A tyrosine on a helix, with a second tyrosine one turn along, marked the binding site on the DUF4406 domain-containing protein from Mucilaginibacter. The binder was an antibody Fv. All structures and binding effects described here were computed, not measured.

Target sequence: MITEIQNIAARLAENTQDKPVIYVAGKVTGMDYSEAYNNFKVKQIELEEKGYFVLNPCDLVASDLNNWKREMRVALVALVCARYLALLPNWYLSPGAKLERSLAMILGISIIAD

Starting design: VH: QVQLQESGPGLVAPSQSLSITCTVSGFSLTRYGVNWVRQPPGKGLEWLGMIYIAGITQYNSALKSRLSISKDNSKSQVFLKMNSLHTDDTARYYCARDKTGYMDYWGQGTTLTVSS VL: DIVLTQSPASLSASVGETVTITCRASGNVGNLLAWYQQKQGKSPQLLVYYANKLADGVPSRFSGSGSGTQYSLKINSLQPDDFGSYYCQHFKRSPLTFGGGTKLEIK

Folding the sequences together gives this model.
Amino acid sequence: MITEIQNIAARLAENTQDKPVIYVAGKVTGMDYSEAYNNFKVKQIELEEKGYFVLNPCDLVASDLNNWKREMRVALVALVCARYLALLPNWYLSPGAKLERSLAMILGISIIAD
Amino acid sequence: QVQLQESGPGLVAPSQSLSITCTVSGFSLTRYGVNWVRQPPGKGLEWLGMIYIAGITQYNSALKSRLSISKDNSKSQVFLKMNSLHTDDTARYYCARDKTGYMDYWGQGTTLTVSS
Amino acid sequence: DIVLTQSPASLSASVGETVTITCRASGNVGNLLAWYQQKQGKSPQLLVYYANKLADGVPSRFSGSGSGTQYSLKINSLQPDDFGSYYCQHFKRSPLTFGGGTKLEIK
């Protein structure tokens, strides 16, 4: 976990132009990983074209499919560093994305419409 | 400029193991994944597998039991290991930078011959 | 696994002609399809991604089209430098697969 937290900090340090930071949430568990990864990455590219600095959990969370709770804790660290949340269309099928949406609402992290 | 370069043993005996190194420059392995693709002489392209930014790996289902992909981000290197070589594994081996599943930059490739 | 079937396997054409290469997928890959060119003795190079988007530096005489399970690469006004092999590749889900290739030769 310390290594992933260090990776999030290193990623945030790349935001040298002080772009608005946005986190992407959506379904991963129960999908083919390549499909999930592509969904997140396509969204990242779209958001970068709109001037956002993107935190993509697929790139920040080390692979350990048998430890969802640890992965979720790392993902939530990245979420709380963001000003905005973007939801993939499949978010409502993911317990993790539902949690991230709820937390964003409570913390005043702005949720962007498609 | 983005570059990838493969280096490998050239000639290996059957039943032995292959190890090929892909050295990258002009981009970081913390920002891009890498695919491995091979091409037997006079034949088409065959995807072997890839390693994602976060270290997750995926493999060609027919070769999965014999393949291992790993990386060292600090050395800008990606490693392909293949066990239990057969003469059918004779091919040119490429590494290529991943975008969202398509490969925008390719290395020159390195030829592996499994005993003649 | 999604299988990509290219046709024709080989094609002879003259400089200045227009050719079309097809790629059929065994399952829906949407726009998640790329085309590569491989000149003899060289590494593959990306031509088209997302079915119809040209990679940087690719001449506009190349165009990709299609969706779902049927895709085409069209080359207008063939140049001497266009001869070689062409491969489609999907990236819908793992495993990634290539088509069998199309060899484009001088007539």

Binder residues carry the prefix H: (heavy chain) or L: (light chain), and target residues have none. Numbering is sequential along each chain and follows no antibody scheme. The starting design was the first running best.

The first candidate, H:I53K with H:I56V, was likely a major setback. In CDR-H2, H:Ile53 had rested against Asp59, and H:Ile56 against Tyr33 and Ser63. Lysine offered a charge complementary to Asp59, but the variant could not be placed reliably on the target, and neither swap could be blamed individually.

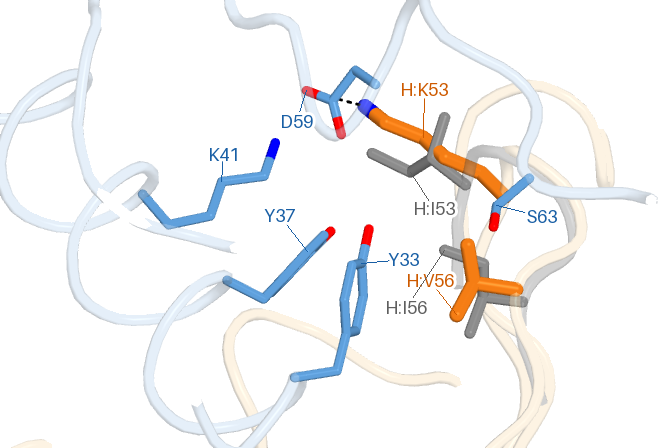
H:I53K and H:I56V with Tyr33, Tyr37, Lys41, Asp59 and Ser63; in close-ups, old side chains are gray, new ones orange and target residues blue. These views use one predicted model apiece and draw its polar contacts as dashes; some don't hold up in repeat predictions, and the text doesn't count them.

Engineered into the running best, H:I53N loosened predicted binding. Asparagine replaced the nonpolar contact with hydrogen bonds to Asp59 and the Cys58 backbone. Elsewhere, H:Arg31 settled against Arg11 and L:Leu32 against Asn38, while L:Lys92 lost its salt bridge to Glu35 and L:Arg93 left Asp32. The new bonds may not have repaid these losses and the cost of shedding water.

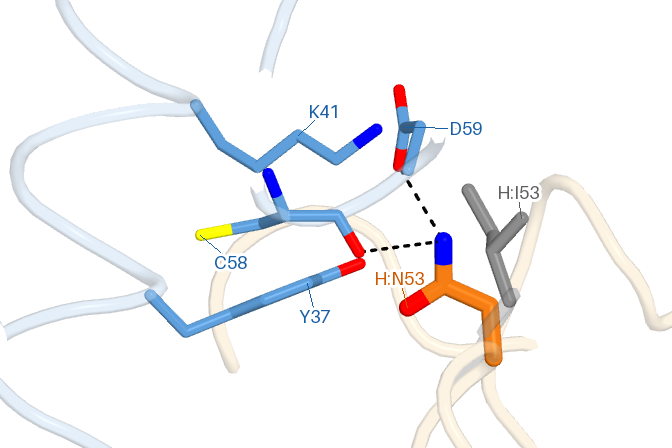
H:I53N with Tyr37, Lys41, Cys58 and Asp59.

The L:L32F variant was set against the running best, and its predicted binding was about the same. The CDR-L1 leucine had only grazed Asn38, whereas the larger ring lay against it. That gain was possibly offset by loss of the H:Gln58 hydrogen bond to Ser34 and the L:Arg93 contact with Glu35.

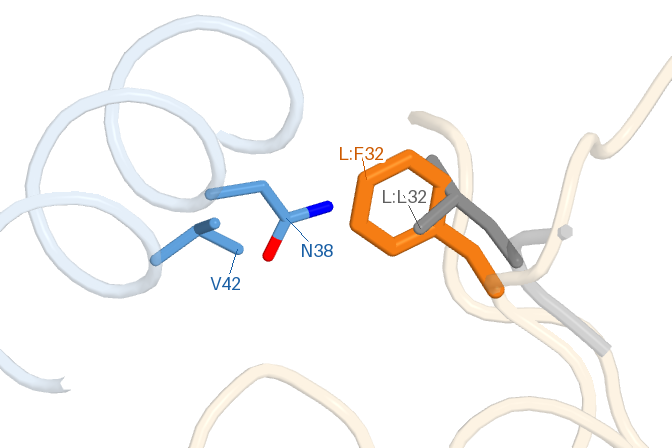
L:L32F with Asn38 and Val42.

What H:R31D with H:Y52A did to modelled binding was reduce it sharply. H:Arg31, in CDR-H1, had formed a salt bridge with Glu14 despite lying near the like-charged Arg11. H:Tyr52, in CDR-H2, had met Tyr33 and Tyr37 and hydrogen-bonded to Ser34. No dependable complex emerged. Aspartate could have repelled Glu14, and alanine removed the ring, so either may have been responsible.

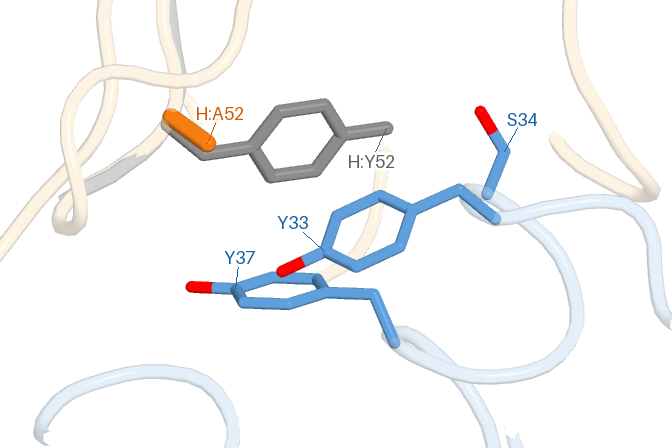
H:Y52A, laid onto the earlier design's pose, with Tyr33, Ser34 and Tyr37.

Where L:F91L and L:S94K were made together, expected affinity fell steeply. In CDR-L3, L:Phe91 had just brushed Asn38, and the L:Ser94 backbone had hydrogen-bonded to Asp32. The variant's position was uncertain, leaving no contacts to explain the result.

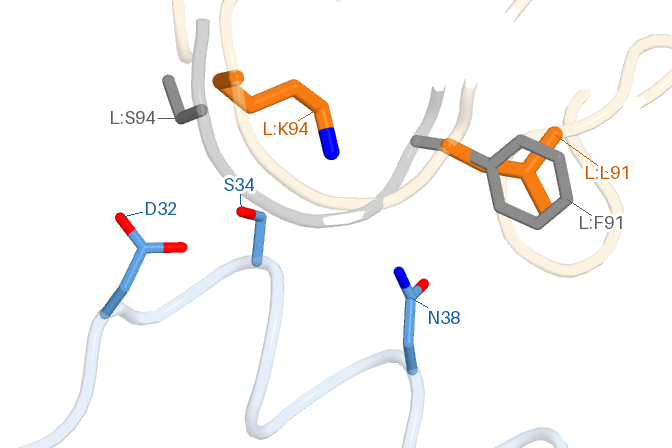
L:S94K and L:F91L with Asp32, Ser34 and Asn38.

H:A54I with L:S94H was likely a severe setback. Both enlarged small residues: H:Ala54, in CDR-H2, had sat against Asp59, and L:Ser94 beside Asp32. Crowding at either position was plausible, but without a trustworthy model of the complex it remained conjecture.

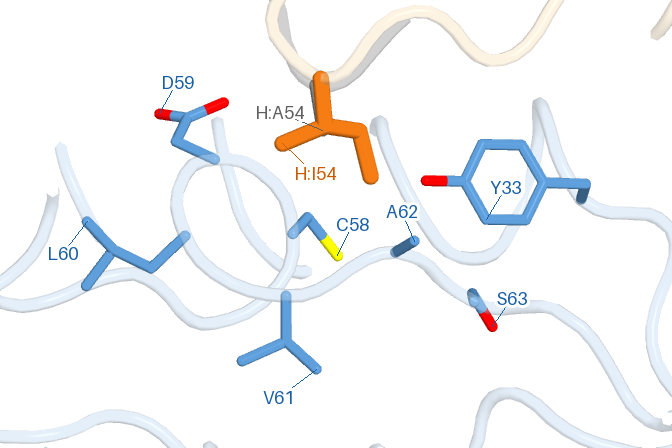
H:A54I with Tyr33 and the stretch from Cys58 to Ser63.

Introduced into the running best, L:L32M preserved predicted binding. Like phenylalanine, the flexible methionine made fuller contact with Asn38, and the H:Gln58 bond to Ser34 again disappeared. Filling this space apparently brought no net benefit in the starting background.

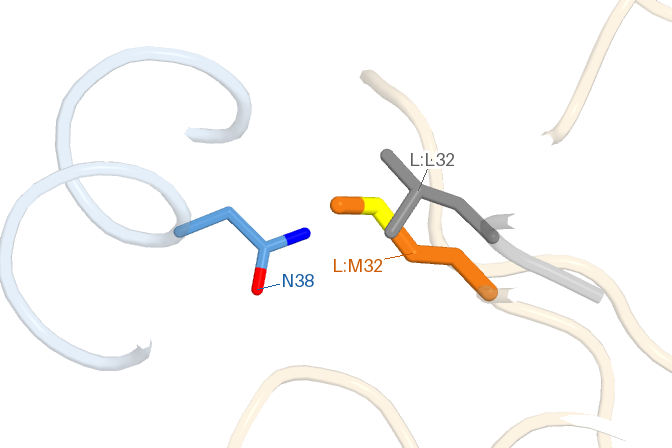
L:L32M with Asn38.

Compared with the running best, the L:S94Q variant showed inferior computed binding. Glutamine lay against Asp32 and Ser34, and its backbone hydrogen bond went to Ser34 instead of Asp32. Both H:Tyr52 and H:Gln58 lost their bonds to Ser34, suggesting that the longer side chain disturbed its heavy-chain neighbors.

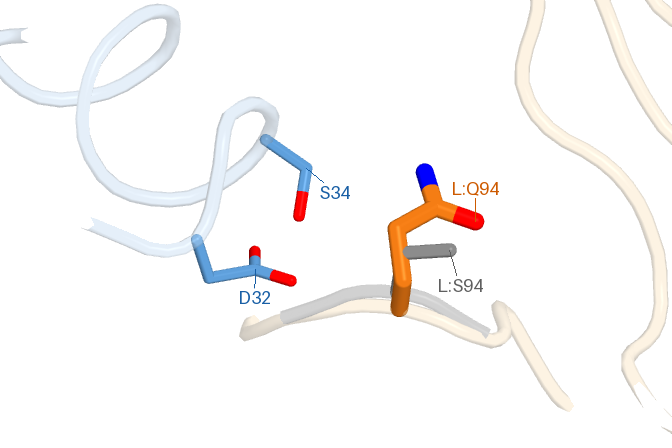
L:S94Q with Asp32 and Ser34.

The effect of H:R31F with L:F91Y was to reduce predicted binding greatly. The first swap removed the charge that had paired with Glu14, and the second added a hydroxyl to the ring near Asn38. No credible binding arrangement was found. Both positions had now featured in two large losses, though neither had been changed alone.

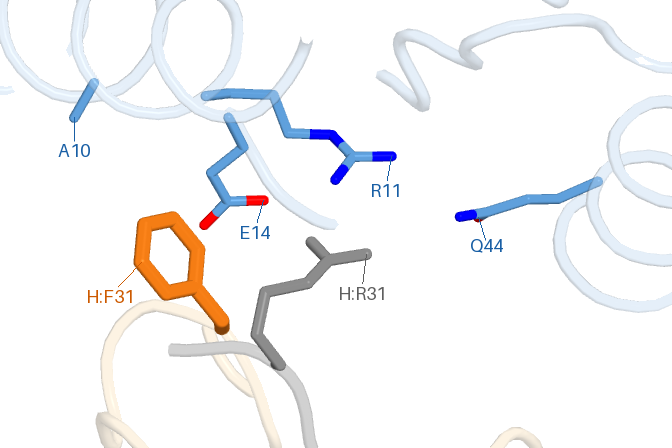
H:R31F with Ala10, Arg11, Glu14 and Gln44.

Where H:Y52Q was made, modelled affinity dropped sharply. Glutamine could still form hydrogen bonds, but it lacked the broad aromatic face that had met Tyr33 and Tyr37, and the variant could not be positioned with confidence. This single swap implied that the tyrosine was an anchor, consistent with the earlier alanine-containing candidate.

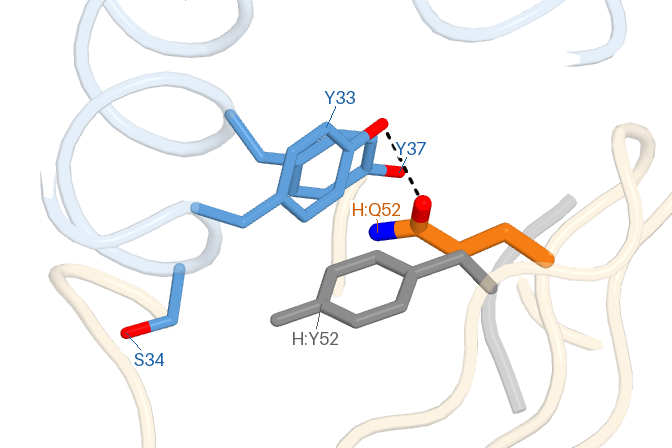
H:Y52Q with Tyr33, Ser34 and Tyr37.

H:Q58D was likely a setback. The CDR-H2 glutamine had hydrogen-bonded to Ser34, which the shorter aspartate scarcely reached. The L:Ser94 backbone gained a bond to Ser34, but H:Tyr52 lost its own, as it had with L:S94Q. Since the H:Gln58 bond had twice vanished without net cost, the tyrosine's lost bond, or a new negative charge near Asp32, was the likelier cause.

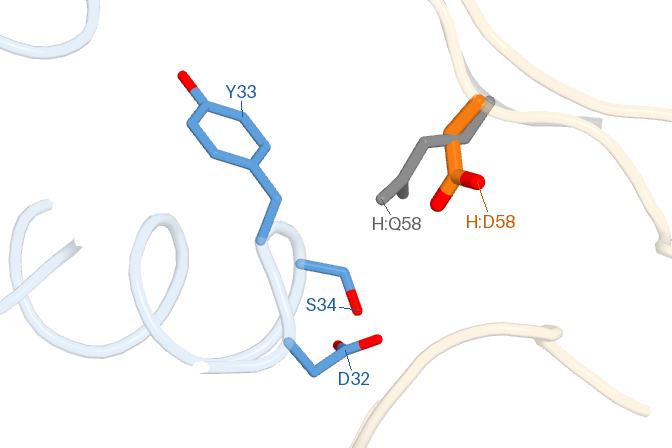
H:Q58D with Asp32, Tyr33 and Ser34.

Built into the running best, H:I53V tightened predicted binding. Valine kept the contact with Asp59 using one carbon fewer. The L:Ser94 backbone gained a hydrogen bond to Ser34, and H:Gln58 lost its bond there. These contacts did not clearly explain the gain, although a compact nonpolar residue may have seated the loop better than isoleucine or the polar alternatives. The swap was carried forward.

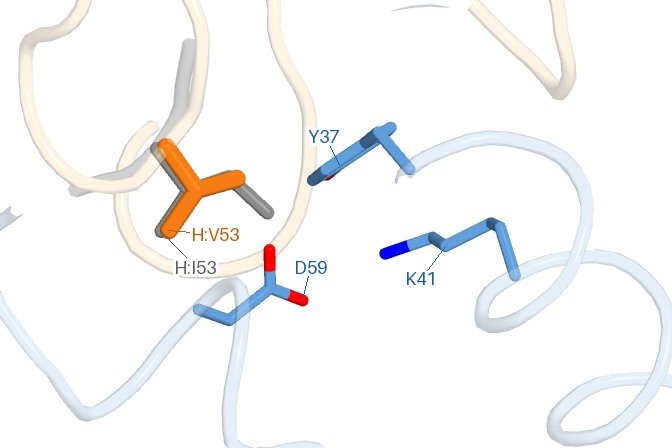
H:I53V with Tyr37, Lys41 and Asp59.

The H:G101N variant was set against the new running best, and its predicted binding was superior. The CDR-H3 glycine had hardly reached Asn38, whereas asparagine hydrogen-bonded to both Asn38 and the Ser34 backbone. An amide can donate and accept hydrogen bonds, which probably suited this polar helix face. H:Ala54 also gained a backbone-to-backbone bond with Ser63 and H:Thr100 met Asn38, while the L:Ser94 bond to Ser34 lapsed. This swap was retained too.

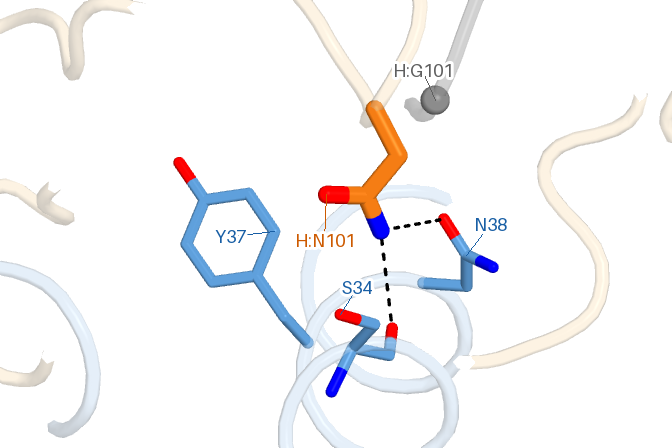
H:G101N with Ser34, Tyr37 and Asn38.

What H:I56V with L:L32F did to expected binding was improve it. Valine stayed against Tyr33 but gave up Ser63, and phenylalanine now covered both Asn38 and Val42, a nonpolar partner for its ring. L:Lys92 gained a backbone hydrogen bond to Asn38, while H:Thr100 drew away from that residue. L:L32F had been neutral in the starting background, so the gain could have come from H:I56V, the pairing or the earlier changes making room for the ring. Both swaps joined the running best.

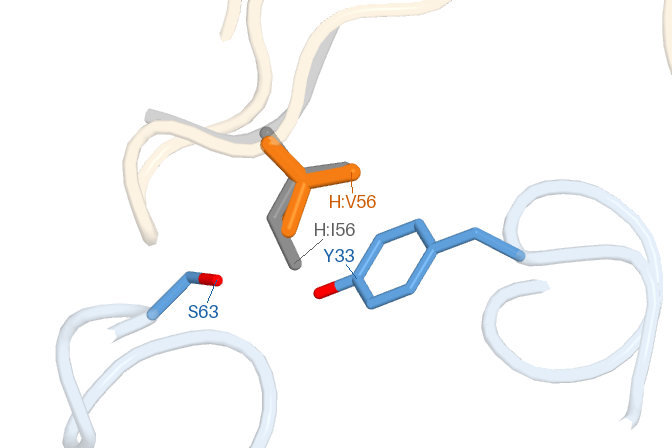
H:I56V with Tyr33 and Ser63.

Where H:N101T was made, predicted affinity slipped. Threonine kept a hydrogen bond to Asn38 and leaned on Tyr37, but did not bond to the Ser34 backbone. H:Tyr52 also lost its close fit against Ser34, and L:Lys92 its backbone bond to Asn38. Neither glycine nor threonine had bridged the helix turn as asparagine did, which probably explained the preference. Asparagine stayed.

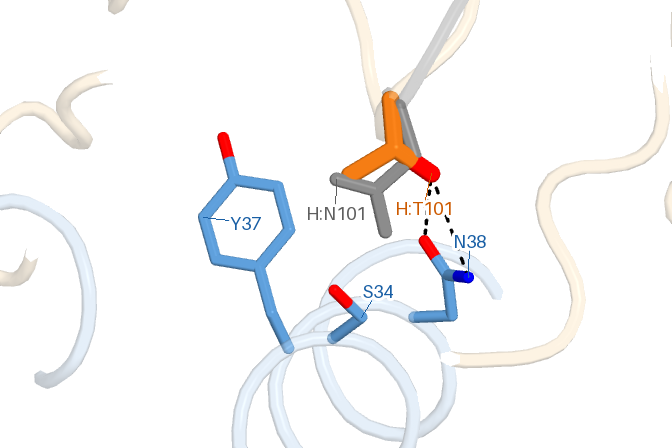
H:N101T with Ser34, Tyr37 and Asn38.

The best design overall carried H:I53V, H:I56V, H:G101N and L:L32F. Its interface was modelled with confidence, and its predicted binding was far better than that of the starting design.

Final design: VH: QVQLQESGPGLVAPSQSLSITCTVSGFSLTRYGVNWVRQPPGKGLEWLGMIYVAGVTQYNSALKSRLSISKDNSKSQVFLKMNSLHTDDTARYYCARDKTNYMDYWGQGTTLTVSS VL: DIVLTQSPASLSASVGETVTITCRASGNVGNFLAWYQQKQGKSPQLLVYYANKLADGVPSRFSGSGSGTQYSLKINSLQPDDFGSYYCQHFKRSPLTFGGGTKLEIK

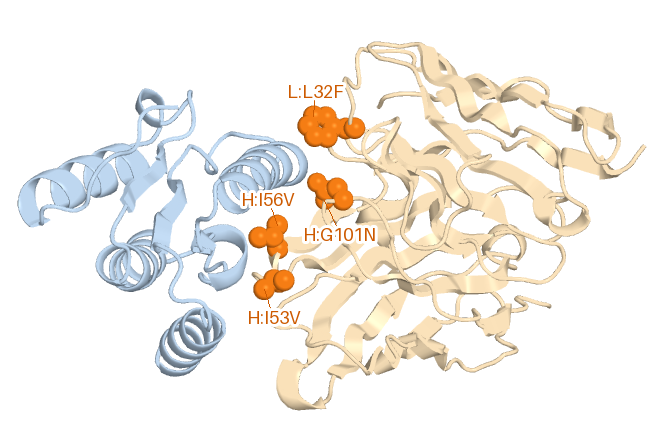
The whole final complex, with the target pale blue, the binder pale orange and side chains that differ from the start as orange spheres.

The predictions favored a binder centered on the helix from Tyr33 to Val42. They preferred tyrosine at H:52, against Tyr33 and Tyr37 and bonded to Ser34, and asparagine at H:101, bridging Ser34 and Asn38. Small residues suited the edges: valine at H:53 by Asp59 and serine at L:94 by Asp32. Valine at H:56 and phenylalanine at L:32 were favored as a pair. Salt bridges from H:Arg31 to Glu14 and L:Lys92 to Glu35, the H:Ala54 backbone bond to Ser63, the L:Phe91 backbone bond to Asn38 and the L:Tyr50 contact with Ile45 also featured in the final model, though none was tested alone. The predictions argued against removing the H:52 ring, a polar residue at H:53, aspartate at H:58, a longer side chain at L:94 and threonine at H:101, and against adding hydrogen bonds at the expense of neighboring contacts.